Designing a minibinder for an Aliivibrio TetR/AcrR family regulator

Our target is a TetR/AcrR family transcriptional regulator from Aliivibrio: MKAPKKISKKEVILLAAKDAFRKNGVDKTSMDTLAALANVSKSTVYNYFSSKEELVIELLGDLWRESMEHAENNISNKGDIKTQLEHLLLSEINLVTSEEYLNLSKVSIGYFLYRSGGDREKECLQNMLKKETVLLRWLQKMIDSKQLFIENKYHAECQLQSLICNPAYWCQAIGIKPLLTDNEKLQLAKRTADLFLSYYQKPNSSECLN

We start from this 64-residue minibinder: SDDDSDEDRAERIEKIKKELIEMIEIAKAKLEEAKKNGASDAEIRFLEWILMQLQGMYSQADAA

Modelled complex:
């Protein structure tokens, strides 16, 4: 005797949360409201998520994956290494300048800093983030094909993120500058790609060669 | 008013800077503990990402 498996209750709750947080914000959305919107019991919601902040963290991970997977699917059709990097960077700029990202990322940072992390919550976060980012996968491909010369790809990714987030996110996150225009985003992607490639397209052991 | 806006902005920035300093210290402590306890690469990278965001926000607030 077999029972067919339906769409996961967890997925239904996440879809309801995504819609509610987008429409009304995280602060104005309760766990009870999410249970009602998902058409599940309150205890069912708490079986999957101990707080709405855990929902926020998982939605942030989903937002990262969705944005970057589109860029990755088209990367091989974008020509040379510079054009490919520009597309990845523009996708990340569009992500970090979005209002949904701004709201979810700020809640996620606060939640993780102020909770004494239980093992379950750390495991949940690690499972959400354990896949390499699209940018890290792209960097590894360029290292393997000897198109880039990077000793630590995680540091290189961090450098790219800092170059993007300085003009595109940090000022906006604290409310002192407006969001970038579309032209400003494009120019940021181009300048960041140029700067990054000027350093990493050549071996960093030049002192051995003079 | 322009004068009220400037004083209100400066007060908001000072409050933001104080909050960011506290958050940065917490993030540094969590990162150090994670490294000592042999946390996964994913957890360490996420804590490093958090610290980078907070330090970047502080730098912008301090320069404002």
């Amino acid at each position: 005797m077999k029972a067919p498996k339906k769409i996961s209750k967890k997925e239904v709750i996440l879809l309801a949360a995504k819609d509610a947080f987008r429409k009304n914000g995280v602060d104005k959305t309760s766990m009870d409201t999410l249970a009602a919107l998902a058409n599940v019991s309150k205890s069912t919601v708490y079986n999957y998520f101990s707080s709405k902040e855990e929902l926020v963290i998982e939605l942030l991970g989903d937002l990262w994956r969705e944005s970057m997977e589109h860029a990755e699917n088209n990367i091989s059709n974008k020509g040379d290494i510079k054009t490919q990097l520009e597309h990845l960077l523009l996708s990340e700029i569009n992500l970090v300048t979005s209002e949904e990202y701004l709201n979810l990322s700020k809640v996620s940072i606060g939640y993780f800093l102020y909770r004494s992390g239980g093992d379950r919550e750390k495991e949940c976060l690690q499972n959400m983030l354990k896949k390499e980012t699209v940018l890290l996968r792209w960097l590894q491909k360029m290292i393997d094909s000897k198109q880039l010369f990077i000793e630590n790809k995680y540091h290189a990714e961090c450098q790219l993120q800092s170059l993007i987030c300085n003009p595109a996110y940090w000022c906006q996150a604290i409310g002192i500058k407006p969001l970038l225009t579309d032209n400003e985003k494009l120019q940021l992607a181009k300048r960041t790609a140029d700067l990054f490639l000027s350093y990493y397209q050549k071996p960093n052991s030049s002192e051995c060669l003079n | 008013s322009d004068d009220d806006s400037d004083e209100d902005r400066a007060e908001r920035i000072e409050k933001i800077k104080k909050e960011l300093i506290e958050m940065i210290e917490i993030a540094k402590a969590k990162l150090e503990e994670a490294k000592k306890n042999g946390a996964s690469d994913a957890e360490i990278r996420f804590l490093e990402w958090i610290l980078m965001q907070l330090q970047g926000m502080y730098s912008q607030a301090d320069a404002a």

The site is largely helical and hydrophobic. The binder's first helix lies against the target's Leu113, Tyr114, Ile174 and Ile176, while its second runs across target residues including Ile109, Phe112, Leu125 and Trp170. Every structure and outcome here comes from computational prediction, and none has been tested experimentally. All mutations are in the binder, and we compare each step with the current lead, the best design so far.

Step 1. The S40H, M52I, Q53M mutant is expected to bind far less avidly than our starting design. No reliable pose emerges. Met52 had rested on the target's Cys158, Ser162 and Trp170, and Gln53 had hydrogen-bonded to that tryptophan. Methionine is poorly suited to that bond, a plausible cause, though we cannot separate the mutations.

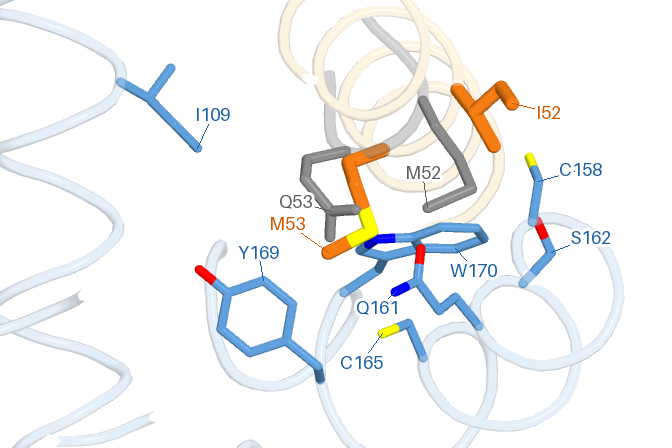
Q53M and M52I, overlaid on the earlier pose near target Ile109, Ser162 and Trp170, with old side chains gray, new ones orange and target residues blue. The close-ups each come from a single predicted structure, whose polar contacts are dashed; the text goes by what most predictions agree on, which may be fewer bonds.

Step 2. The L47F, I50Y variant is predicted to bind much less tightly, with no dependable pose. Leu47 had no lasting target contact, but Ile50 sat against the target's Leu113, where a bulky tyrosine may not fit.

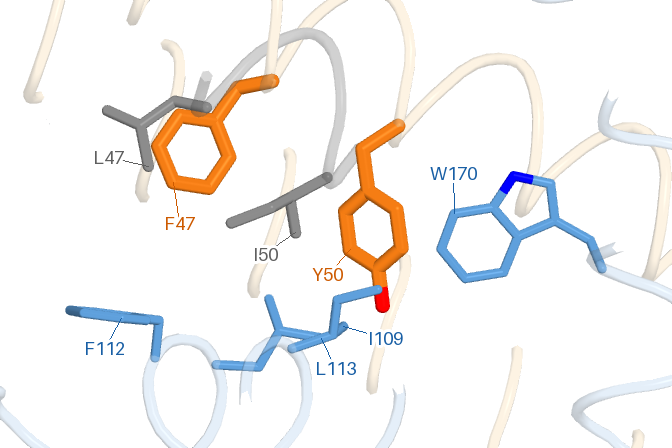
I50Y and L47F beside target Ile109, Phe112 and Leu113.

Step 3. With E43Q and G56A, the modelled binder may well bind far less avidly. Its placement becomes uncertain. Glu43 only brushed the target's Lys122 and Gln126, and Gly56 its Trp170, so the contacts offer little explanation.

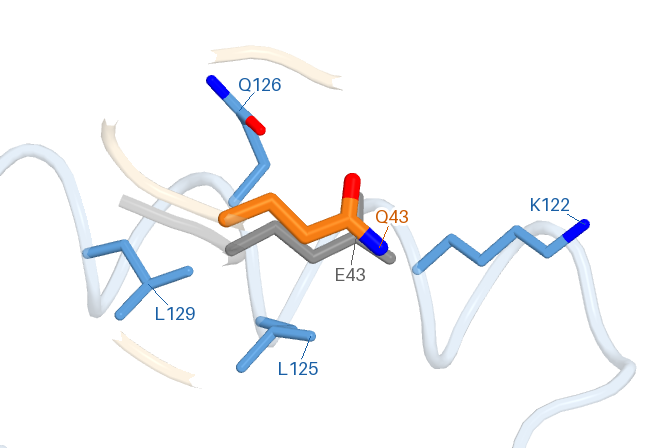
E43Q near target Lys122, Leu125 and Gln126.

Step 4. If we make K35R and M52F, predicted binding is improved. Position 35 stays clear of the target. Phe52 keeps methionine's contacts and adds the target's Gln161, although binder Arg45 leaves target Tyr154. The broad ring probably covers this patch better, but we have not tried it alone. This becomes the current lead.

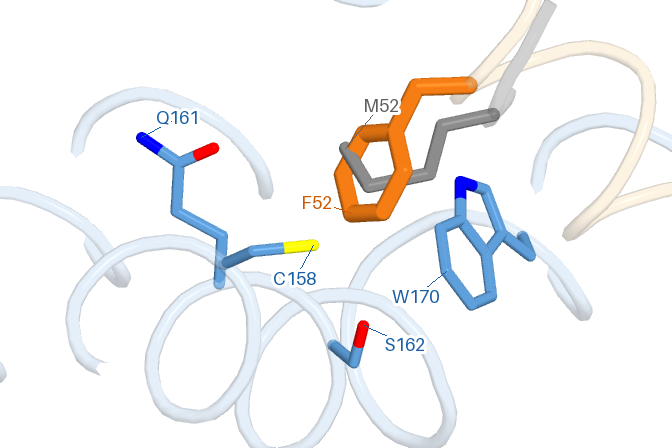
M52F among target Cys158, Gln161, Ser162 and Trp170.

Step 5. The I50V variant's predicted affinity decreases. In the current lead, Ile50 reaches the target's Ile109, Phe112 and Leu113; valine reaches only Leu113, and binder Phe52 also loses target Gln161. Removing a single carbon apparently leaves this hydrophobic patch underfilled, so we keep isoleucine.

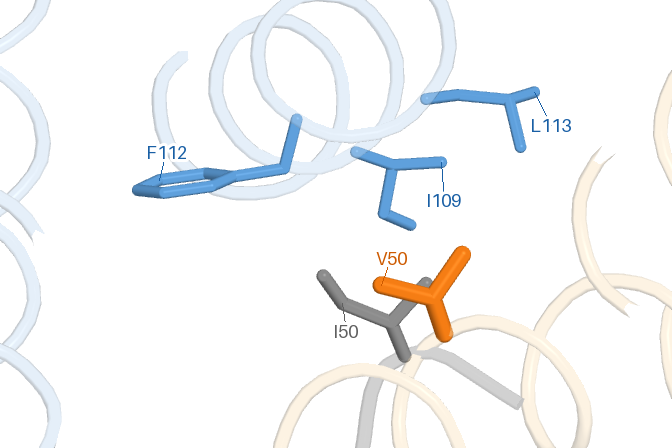
I50V facing target Ile109, Phe112 and Leu113.

Step 6. Relative to the current lead, R9Q, L20N and L54F greatly weaken the modelled association. We get no trustworthy pose. Arg9 and Leu20 only grazed the target, while Leu54 lay on its Ile109. Phenylalanine might crowd that spot, or asparagine might destabilize the binder's first helix.

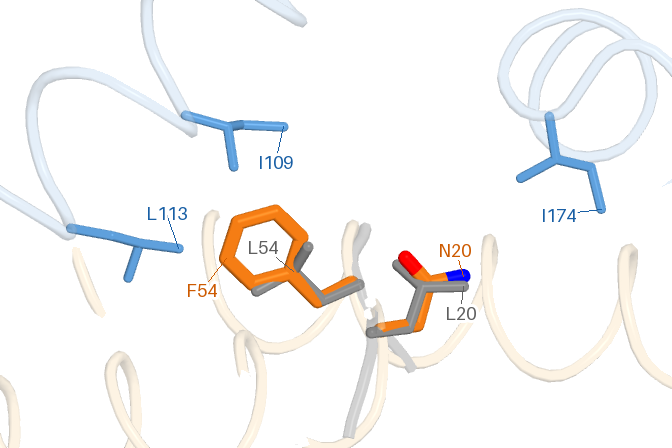
L54F and L20N, overlaid on the earlier pose near target Ile109, Leu113 and Ile174.

Step 7. The A42S, W49F mutant is expected to bind less avidly than the current lead, and its pose is uncertain. Ala42 had met the target's Gln126 and Leu129, and Trp49 its Trp64 and Ile109. A polar serine and a smaller ring could each reduce hydrophobic contact.

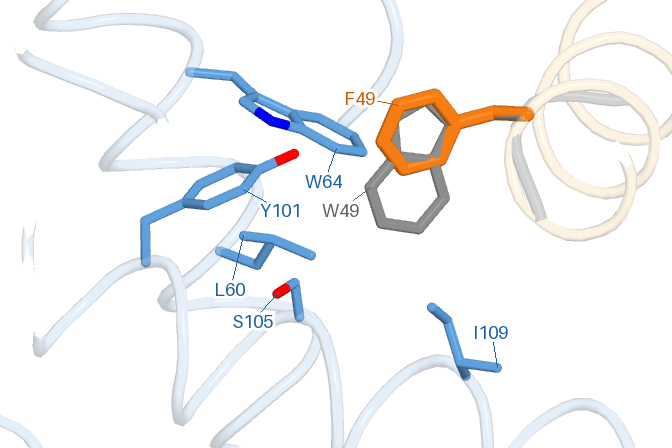
W49F, overlaid on the earlier pose near target Trp64, Tyr101 and Ile109.

Step 8. For D41S with A61E, the prediction is much looser binding, without a convincing pose. Asp41 had no steady partner, and Ala61 just skimmed the target's Ile174. A charge beside that greasy residue may be costly, but these contacts tell us little.

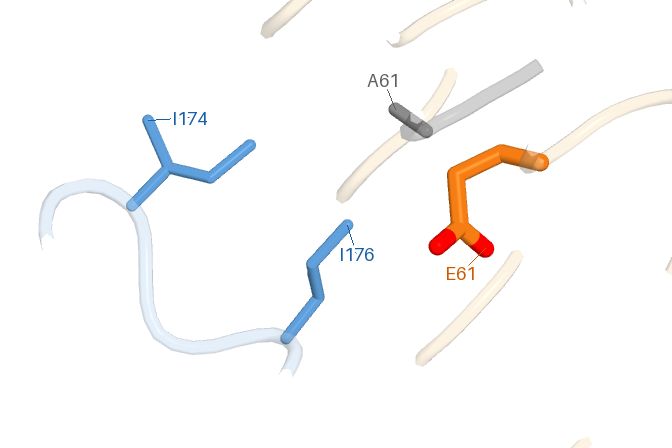
A61E near target Ile174 and Ile176.

Step 9. With F52Y, L54E and M57L, the binder loses much of its predicted avidity. No pose is reliable. All three positions were in contact, Met57 with the target's Tyr169, Trp170, Ala173 and Ile174. Glutamate in place of a leucine on target Ile109 is a suspect, but either companion could contribute.

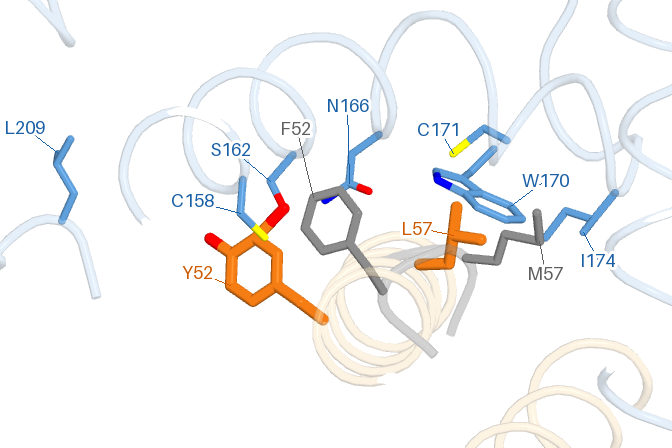
M57L and F52Y near target Ser162, Trp170 and Ile174.

Step 10. If we introduce M23K, K30E and A64L, we expect binding to be badly compromised. Again the placement is doubtful. Met23 and Lys30 both touched the target's Leu113, and Lys30 hydrogen-bonded to the backbone of its Arg115. Glutamate cannot donate that bond, which may be part of the cost.

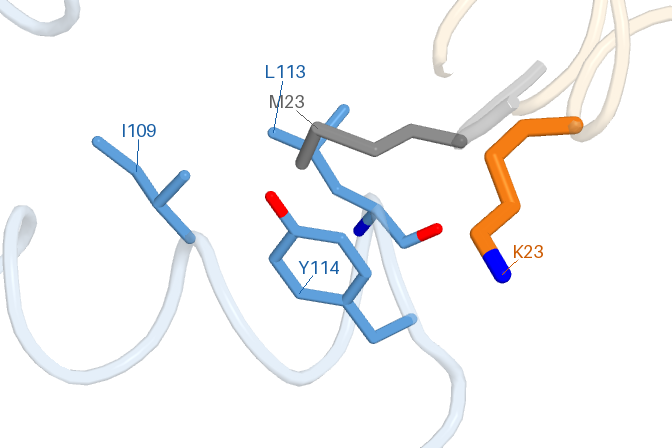
M23K beside target Ile109, Leu113 and Tyr114.

Step 11. With W49F and F52N, computed affinity falls steeply, and no credible pose remains. Both mutations shrink aromatic side chains, which had covered the target's Trp64 and Trp170 respectively. W49F has now appeared in two losing variants, though never alone.

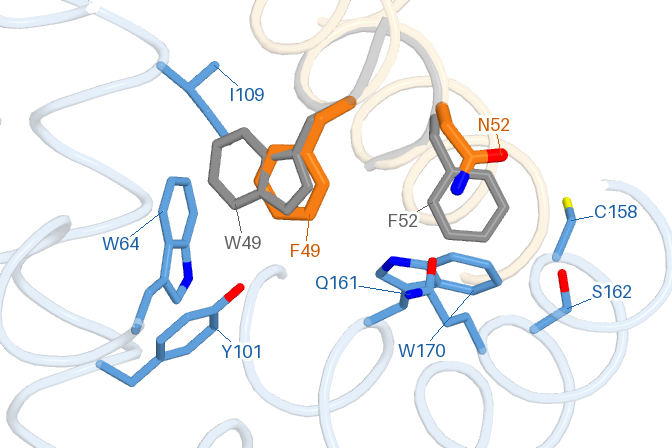
W49F and F52N, overlaid on the earlier pose near target Trp64, Ile109 and Trp170.

Step 12. Against the current lead, R9F strengthens the predicted association. Arginine only grazed the target's Ile176, whereas phenylalanine settles against it. A nonpolar ring presumably suits this hydrophobic loop residue better than a charge does. The mutation stands alone, so it earns the credit, and we carry it forward.

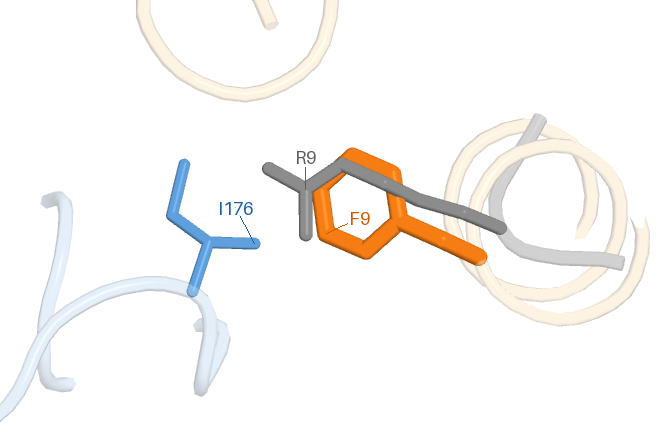
R9F beside target Ile176.

Step 13. The M23Q, Q53N mutant is expected to bind more avidly than the current lead. Gln23 still rests on the target's Leu113. Asn53 gives up target Ile109 but retains the hydrogen bond to Trp170. Meanwhile, binder Leu54 gains target Leu113, and binder Glu43 gains target Lys122. The shorter amide may let the helix sit closer, though either mutation could be responsible. We keep both.

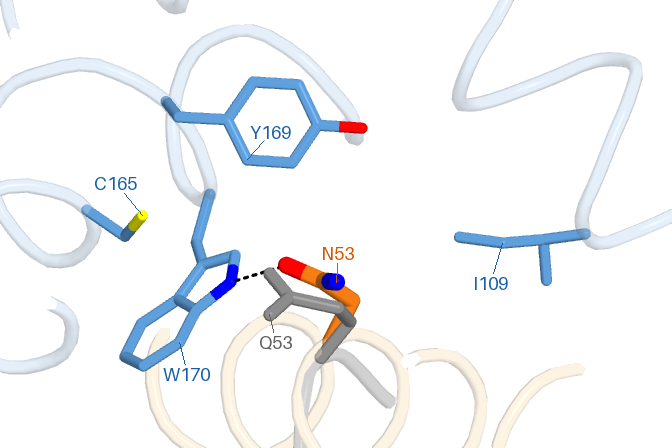
Q53N near target Ile109, Tyr169 and Trp170.

Step 14. The A64G variant is predicted to bind far less tightly, with no dependable pose. Ala64 ends the binder and scarcely meets the target's Ile176, so its contacts do not explain a loss this large.

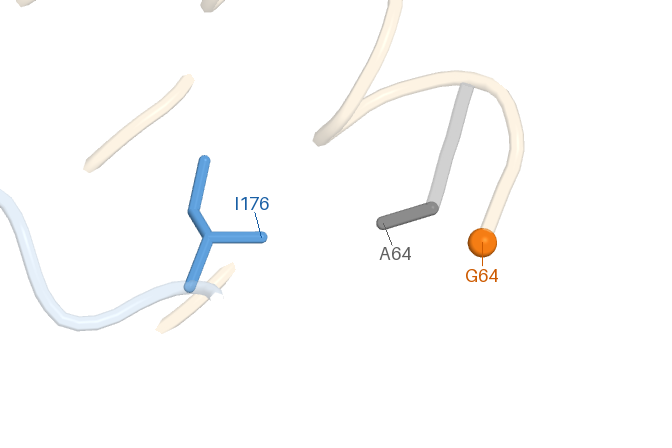
A64G near target Ile176.

Step 15. With D4E, D41E and Q60A, the binder is predicted to bind more avidly. Neither new glutamate holds a target contact, and Ala60 touches the target's Trp170 and Cys171 as glutamine did. Binder Arg45 trades a backbone hydrogen bond with target Leu129 for a salt bridge with target Glu132. Binder Trp49 gains target Met128, while binder Glu43 loses target Lys122. The benefit may be indirect, and all three mutations enter the current lead.

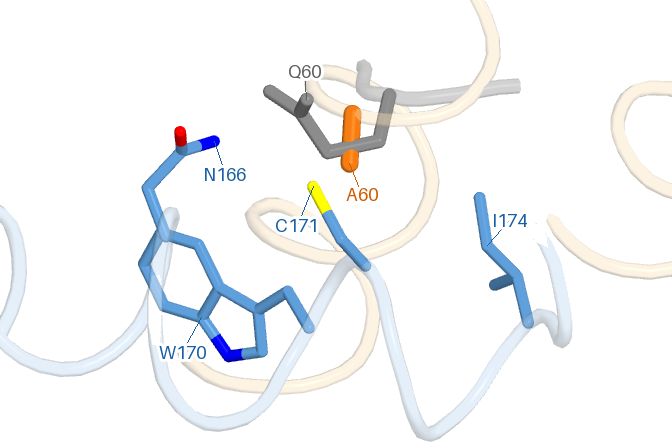
Q60A near target Asn166, Trp170 and Cys171.

Step 16. If we make K30Q and L54G, modelled binding is compromised. Gln30 loses lysine's hold on the target's Leu113 and Arg115 backbone. Gly54 leaves the target's Ile109 and hardly reaches its Leu113. The pose shifts, and binder Ile16 and Ile26 lose their partners. New contacts, including a salt bridge from binder Glu43 to target Lys122, apparently fail to compensate.

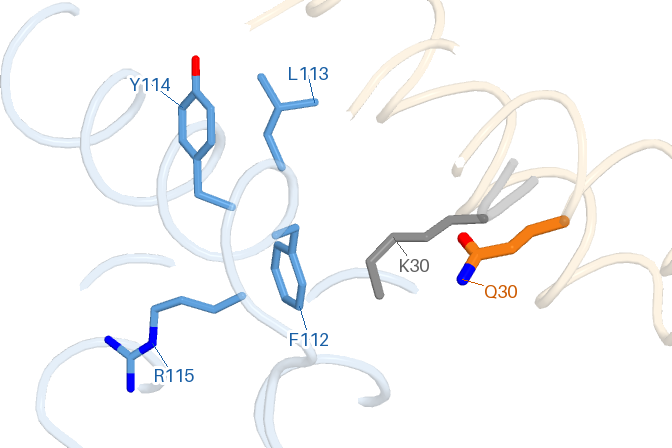
K30Q beside target Phe112, Leu113 and Arg115.

Step 17. With K36E and F46A, predicted affinity is roughly maintained. Position 36 stays off the interface. Phe46 had touched the target's Trp64, Phe112, Leu125 and Met128, whereas alanine keeps only Leu125. Binder Ala42 gains target Gln126, and binder Arg45 loses its salt bridge. The contacts do not explain why so much lost packing costs so little. We stay with the current lead.

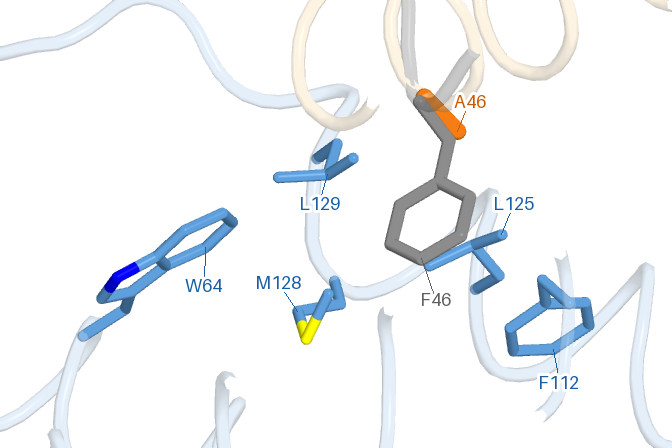
F46A among target Trp64, Phe112, Leu125 and Met128.

Step 18. Relative to the current lead, E32K with F46A leaves the modelled association about the same. Position 32 has no steady partner, and Ala46 again keeps only the target's Leu125. The salt bridge goes again, while binder Gln23 gains a hydrogen bond to target Tyr114. Two similar outcomes suggest that the ring at 46 is dispensable, but we adopt neither variant.

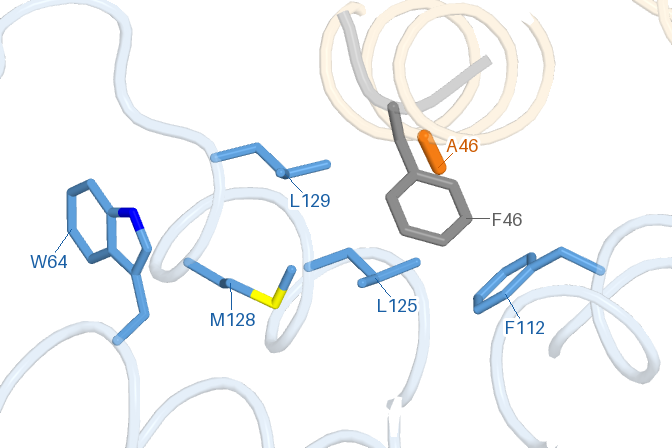
F46A facing target Phe112, Leu125 and Leu129.

Our best design comes from step 15 and carries D4E, R9F, M23Q, K35R, D41E, M52F, Q53N and Q60A. It has a confidently modelled interface and is predicted to bind far better than the starting design.

Here is its sequence: SDDESDEDFAERIEKIKKELIEQIEIAKAKLEEARKNGASEAEIRFLEWILFNLQGMYSAADAA

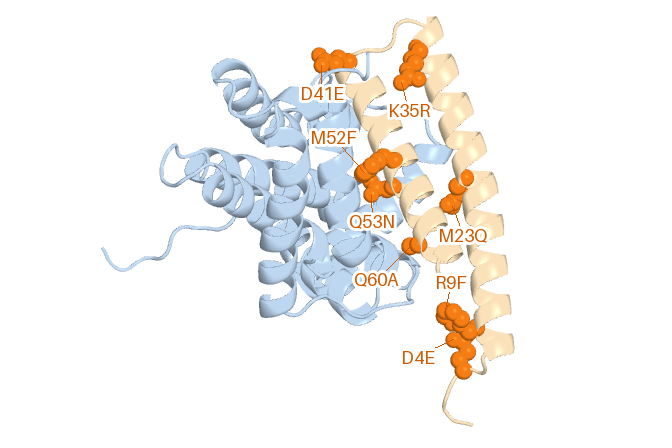
The final complex, with the target pale blue, the binder pale orange and side chains that differ from the start as orange spheres.

So what does this target want? The predictions favor well-fitted hydrophobic side chains. Our cleanest evidence is for binder Ile50 on target Ile109, Phe112 and Leu113, and for binder Phe9 on target Ile176.

Combined mutations give more tentative support to an aromatic Phe52 and a hydrogen-bonding Asn53 at target Trp170, a large Trp49 at target Trp64, and nonpolar Leu54 and Met57 against target Ile109 and Ile174 respectively. They also favor Lys30 as a donor to the target's Arg115 backbone. Alanine suffices at binder position 60 and apparently at 46, and the salt bridge to target Glu132 seems optional.

The predictions argue against valine at binder position 50 and, for unclear reasons, glycine at 64. Less firmly, they warn against shrinking 49 or 52, and against placing a charge or a glycine at 54.